Researcher: What stands out on this face of the target, the DUF3293 domain-containing protein from an unclassified Shewanella, is an arginine in a loop, just ahead of a strand that carries two more. I want to learn what a 65-residue minibinder needs here. The two chains are:
Target: MTQITIELWRAYQSSVFLLTQALTPSIDFAIITAANPLGVPHLPGQNRLYDRQLQQDIDELRVPYRRILGASPDLSHVEASWAVILPLAEALDLGRRWQQLAIYYVSGNRLGLFSCSDANSRLDLGAFSERVTLVNELPSYS
Starting binder: MEIKEMKKLYKKGKYASKEEREDFYDFLKEIGEIDDNGELGKLLEWDDEFFKEYKKFLKKKRKKR

Modeller: That arginine is the target's R62. Around it lie the acids D59 and E90, a greasy patch of V63, P64, I85 and P87, and the strand residues Y65 and R66. A second loop offers T24, S26, I27 and D28. All structures here are models, and every verdict on binding comes from calculation, not experiment, so whether any design truly binds is unknown.

Researcher: The first candidate is E22Q + Y25Q + G41L. In the starting template, E22 and Y25 are on the binder's second helix and G41 is in a loop. How does it fare?

Modeller: It ranks far lower, and the template stays. E22 makes a salt bridge with R62, Y25 hydrogen-bonds to D59 and lies against R62, and G41's backbone hydrogen-bonds to R66. The variant has no reliable predicted pose, so its new contacts can't be read. One likely factor is that glutamine, being neutral, cannot keep E22's salt bridge, though the three mutations aren't separated.

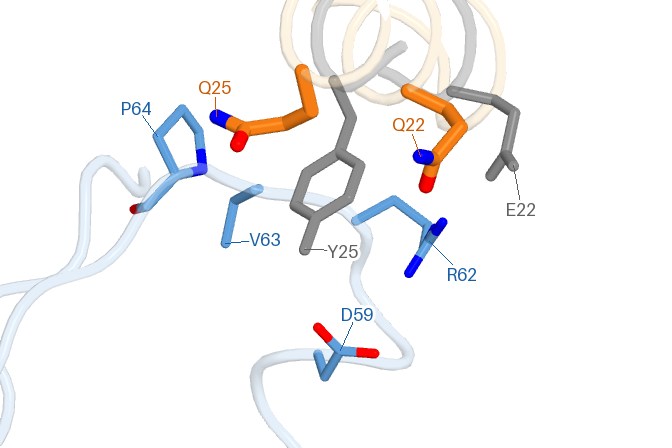
Y25->Q and E22->Q near target residues D59, R62, V63 and P64, with the variant laid onto the earlier design's pose; old side chains are gray, new ones orange and target residues blue. These views use one predicted model apiece and draw its polar contacts as dashes; a bond that most other predictions lack is treated as absent in the text.

Researcher: Next is K14L + Y25F + N37H. K14 and N37 are loop residues near P87 and near Q55 and Y65.

Modeller: Predicted binding is stronger, and this becomes the template. L14 now rests on P87, which K14 only grazed. F25 gives up the hydrogen bond to D59 but covers V63 as well as R62, while H37 takes up a hydrogen bond to D59. Elsewhere, D26 gains a salt bridge with R62, I34 reaches P64, and G38 pairs backbone to backbone with Y65. Leucine probably suits P87 better than a charged lysine does, but the gain belongs to the set.

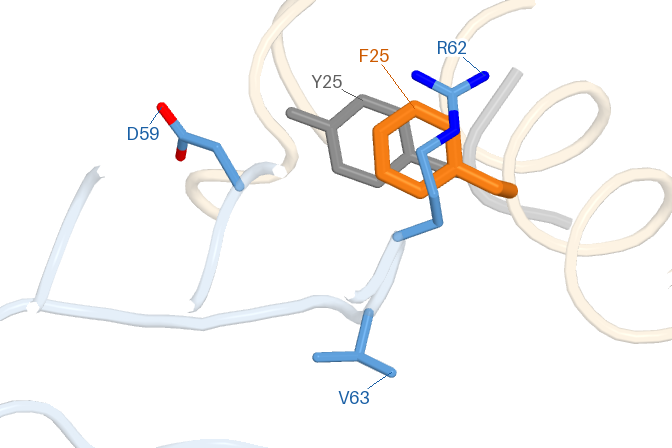
Y25->F beside target residues D59, R62 and V63.

Researcher: Now L43M + L44R, neighbors in the loop facing the target's L23 and T24.

Modeller: The calculation favors this pair, and it is carried forward. M43 keeps L23 and T24 but lets go of I27. L44 had no lasting contact; R44 forms a hydrogen bond to T24 through its backbone, not its new side chain. K11 and W46 also gain contacts, with I27 and T24 respectively. The contacts don't show which mutation matters more.

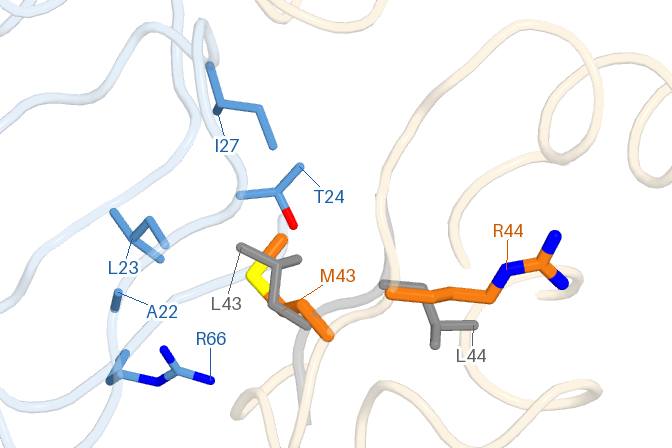
L43->M and L44->R near target residues A22, L23, T24, I27 and R66.

Researcher: What about K11T + K42P + K52E? K11 is on the first helix, K42 in a loop and K52 on the third helix.

Modeller: It ranks level with the template, so nothing is carried forward. K11 hydrogen-bonds to S26, touches I27 and pairs with D28 through the backbone. T11 loses only the S26 bond. P42 settles against Q21, and residue 52 has no lasting contact either way. W46 loses T24 and I85, so small gains and losses may cancel.

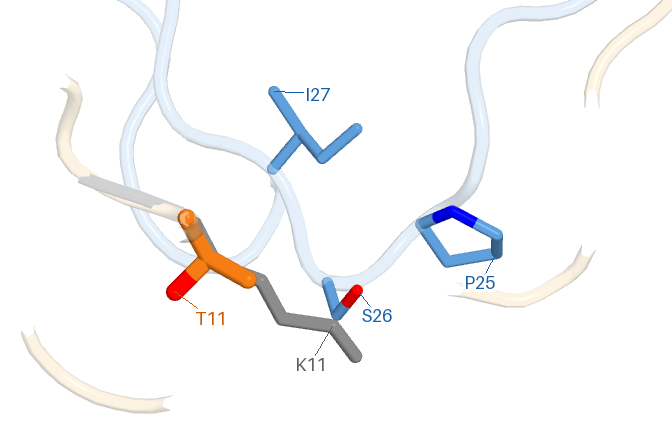
K11->T beside target residues P25, S26 and I27.

Researcher: Then Y15H + R21T + E39L. Y15 grazes P64 from a loop, R21 is on the second helix, and E39 lies against Y65.

Modeller: The calculation strongly disfavors it, and the template is kept. R21 makes a salt bridge with E90, hydrogen-bonds to the backbone of L61 and covers R62 and V63. No trustworthy pose emerges for the variant. Threonine is short and uncharged, so it cannot replace that salt bridge, which may explain part of the drop. H15 and L39 could contribute too.

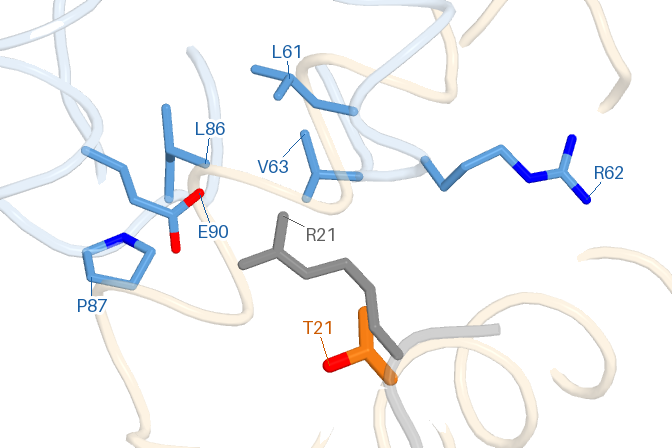
R21->T near target residues L61, R62, V63, L86, P87 and E90, with the variant laid onto the earlier design's pose.

Researcher: Consider I3V + K11T, both on the first helix.

Modeller: Predicted affinity is essentially unchanged, and the template stays. Residue 3 has no lasting target contact before or after. T11 again gives up the bond to S26 while keeping I27 and the backbone pairing with D28. M43 and W46 both lose T24. The lysine's side-chain bond to S26 seems dispensable in this setting.

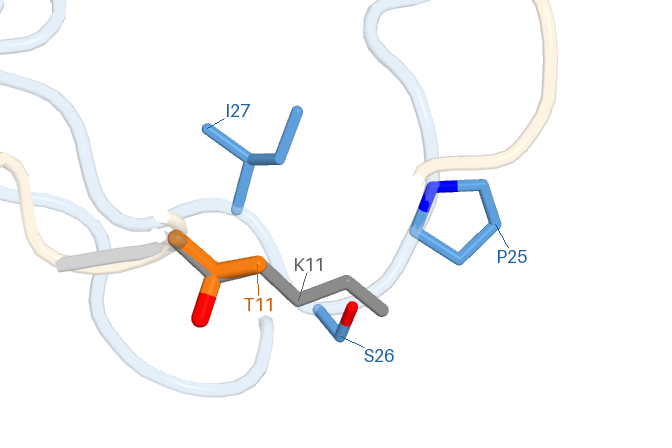
K11->T beside target residues P25, S26 and I27, in the candidate that also carries I3->V.

Researcher: And K11T + Y15K + K42P?

Modeller: This one ranks higher and becomes the template. T11 behaves as before, K15 has no lasting contact, and P42 only grazes Q21 and R66. The gains are nearby: K12 hydrogen-bonds to the backbone of S26, and L14 spreads onto V63 and I85. In exchange, K12 leaves D28, and R21 loses R62 and the backbone of L61. Better cover of the greasy patch by L14 may help, but the contacts don't show which mutation brings it about.

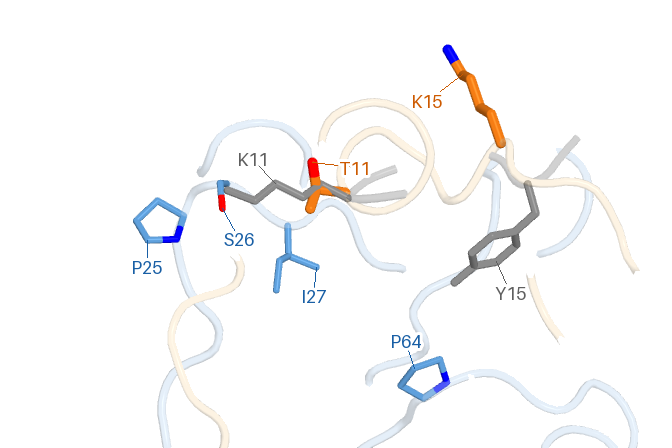
K11->T and Y15->K near target residues P25, S26, I27 and P64.

Researcher: Next, Y10E + E22D. Y10 grazes I85 from the first helix.

Modeller: It is expected to reduce affinity, so the template holds. D22 keeps both the salt bridge and the contact with R62, so the contacts give no reason to blame it. E10 gains a backbone hydrogen bond to D28, but T11 loses its pairing there and K12 loses S26. Placing a negative side chain near the acidic D28 may be unfavorable.

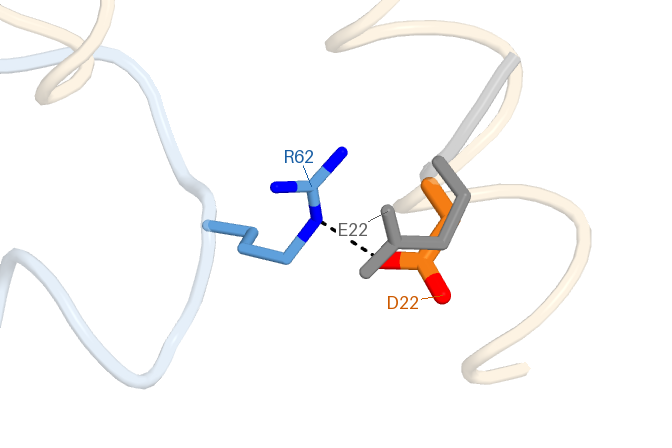
E22->D facing target residue R62.

Researcher: G38R + P42T, both in the loop along Y65 and R66?

Modeller: Predicted binding is far weaker, and the template remains. G38 pairs backbone to backbone with Y65. R38 loses that pairing, and although its side chain covers Y65, it brings a positive charge close to R62. Repulsion between the two arginines is a plausible cause. T42 touches only Q21, lightly, and L14 loses I85 and L86.

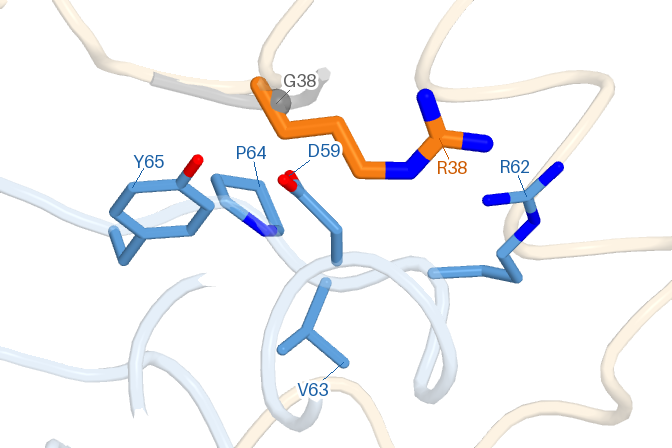
G38->R near target residues D59, R62, V63, P64 and Y65.

Researcher: How about T11H + M43I + W46Y? W46 is a loop residue lying on I27 and I85.

Modeller: It ranks far lower and is dropped. H11 adds S26 to its existing contacts, and I43 touches T24 and R66 as well as L23, so neither looks poor on contacts. Y46, however, keeps I27 and loses I85, while K12 drops its bond to S26. The smaller, more polar tyrosine may cover this greasy spot less well than tryptophan.

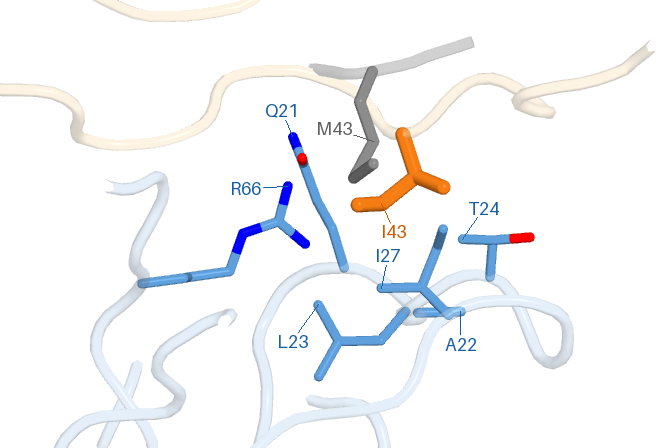
M43->I near target residues Q21, A22, L23, T24, I27 and R66.

Researcher: Then Y10V + G41D + P42N.

Modeller: The calculation disfavors it heavily, and the template stands. V10 grazes I85 just as Y10 did. D41 loses the backbone hydrogen bond to R66 and merely brushes Q21 and R66, and N42 keeps only a light touch on Q21. An acid near R66 sounds helpful, yet no salt bridge appears. The lost backbone bond may matter, though the mutations come together.

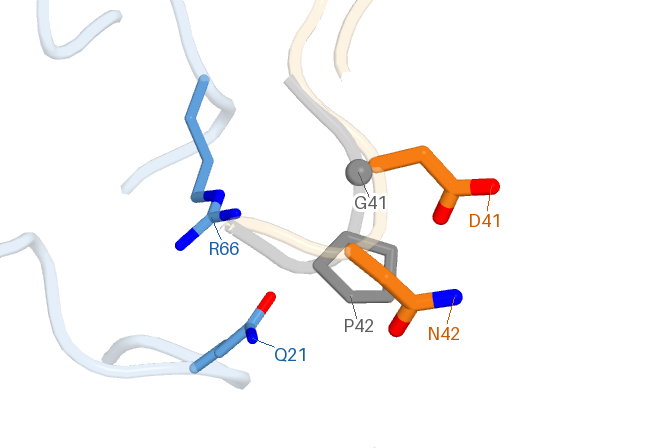
G41->D and P42->N near target residues Q21 and R66.

Researcher: T11R + R21Y + H37Y?

Modeller: Affinity is expected to fall sharply, so the template is unchanged. R11 keeps the backbone pairing with D28 but trades I27 for S26. Y21 loses P87 and the salt bridge with E90, only skimming R62 and V63. Y37 still rests on D59. Losing the positive charge opposite E90 is a likely contributor.

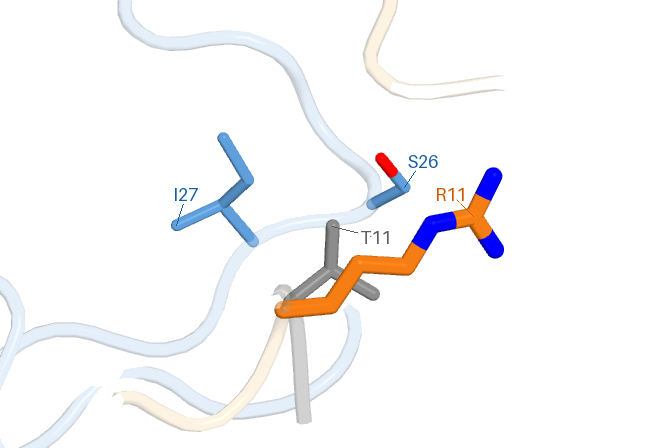
T11->R beside target residues S26 and I27.

Researcher: T11R again, now with I34F + P42Y?

Modeller: This candidate also ranks lower, and the template stays. R11 makes the same trade of I27 for S26. F34 gains a firmer contact with P64, and Y42 grazes Q21 and R66 as P42 did. Meanwhile K12 loses S26, and L14 loses I85 and L86. A charged arginine is probably a poor partner for I27, but this set doesn't isolate it.

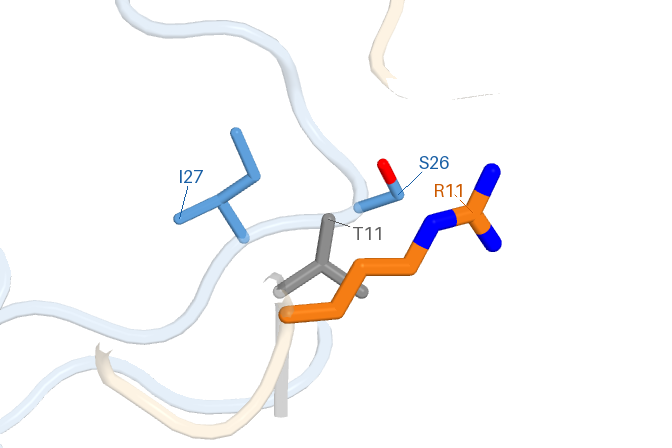
T11->R beside target residues S26 and I27, in the candidate that also carries I34->F and P42->Y.

Researcher: What of E39K + E45K + W46F?

Modeller: Predicted binding is weaker, so the template is retained. K39 still lies on Y65, and K45 brushes T24 as E45 did. F46 holds I27 but loses I85, and L14 slips off V63. Phenylalanine's smaller ring system may cover less of the patch, although the two charge reversals could also contribute.

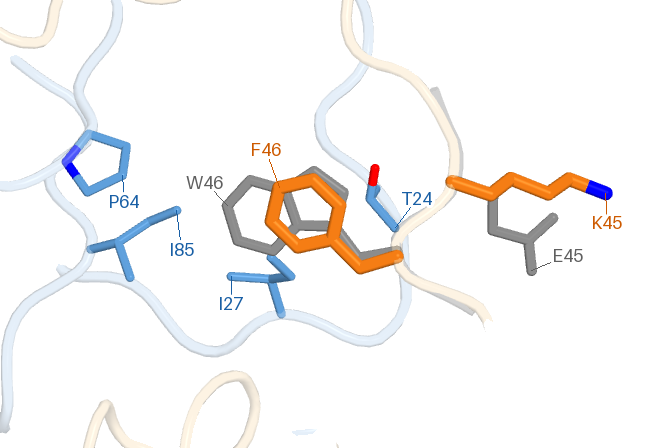
W46->F and E45->K near target residues T24, I27, P64 and I85.

Researcher: G38L + E39W + G41Q?

Modeller: It ranks far below the template, which stays. The local contacts don't explain this: L38 keeps the backbone pairing with Y65 and adds R62 and V63, W39 stays on Y65, and Q41 keeps its backbone bond to R66. The visible losses are K12 from S26, L14 from L86 and R21 from P87.

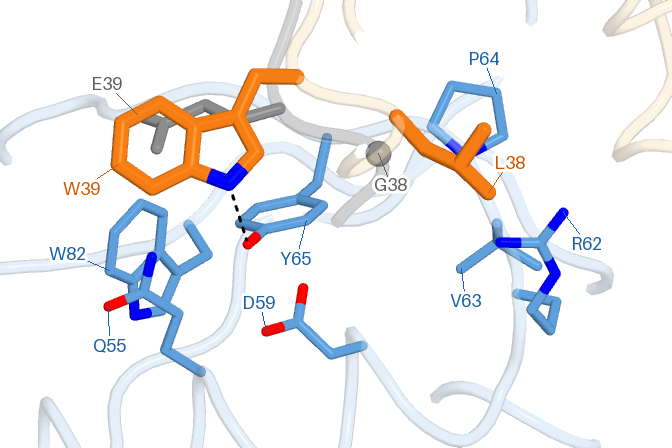
E39->W and G38->L near target residues Q55, D59, R62, V63, P64, Y65 and W82.

Researcher: F25Y + L40V + W46F? L40 lies in the loop against P64, Y65 and R66.

Modeller: The calculation strongly disfavors it, and the template is kept. Y25 touches V63 as well as R62 but doesn't recover a bond to D59. V40 keeps its backbone pairing with Y65, yet its side chain reaches only P64. F46 again loses I85. Smaller side chains at 40 and 46 probably leave the surface less well covered.

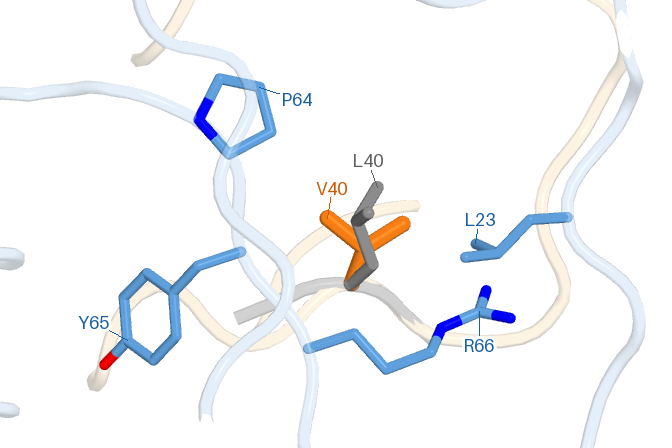
L40->V near target residues L23, P64, Y65 and R66.

Researcher: And R21K + L40F + G41Q?

Modeller: It ranks lower, and the template is unchanged. K21 preserves the salt bridge with E90 but moves from P87 to V63. F40 adds I85, and Q41 now bonds to R66 through its side chain instead of its backbone. The losses lie elsewhere: T11 leaves I27, K12 leaves S26 and L14 leaves I85. The contacts don't single out a culprit.

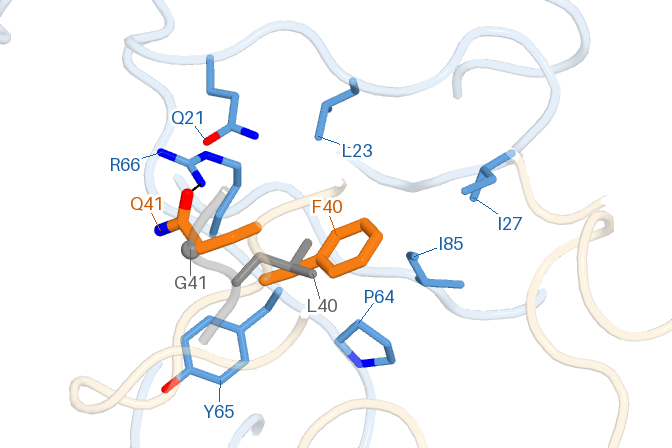
L40->F and G41->Q near target residues Q21, L23, I27, P64, Y65, R66 and I85.

Researcher: So which design comes out on top?

Modeller: The template set by K11T + Y15K + K42P, which also carries K14L, Y25F, N37H, L43M and L44R. Its predicted binding is far stronger than the starting design's.
Final binder: MEIKEMKKLYTKGLKASKEEREDFFDFLKEIGEIDDHGELGPMREWDDEFFKEYKKFLKKKRKKR

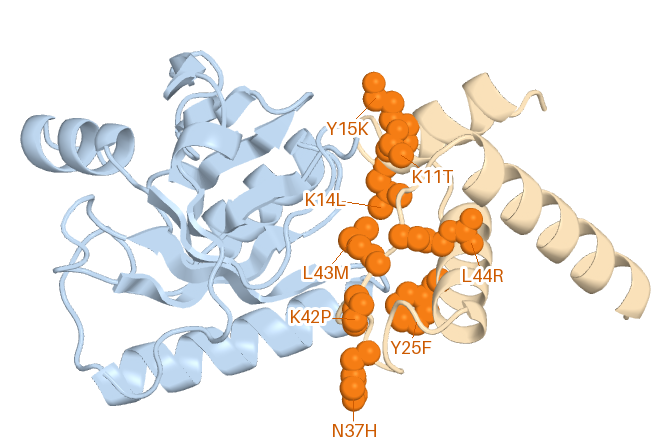
The whole final complex, with the target in pale blue, the binder in pale orange and the side chains that differ from the start as orange spheres.

Researcher: What does this target want from a binder?

Modeller: The predictions favor charge pairing on the second helix: an acid at 22 for R62 and a long, positive side chain at 21 for E90. Arginine is the safest choice at 21, since lysine keeps the bridge but came in a weaker set. F25 sits well on R62.

Greasy contacts do much of the rest. L14 covers V63, I85, L86 and P87, W46 spans I27 and I85, and L40 lies on P64, Y65 and R66. Both smaller aromatics at 46 lose I85, and every set that changes 40 or 46 ranks lower. At 11, small threonine is tolerated, while the sets with histidine or arginine fall.

The loop at 38 to 41 is best left alone. G38 and G41 serve Y65 and R66 through their backbones, and every set that alters either ranks lower, even when those bonds survive. Avoid a positive side chain at 38, close to R62. Since nearly all these mutations were judged in groups, these are leanings, not proven rules for single positions.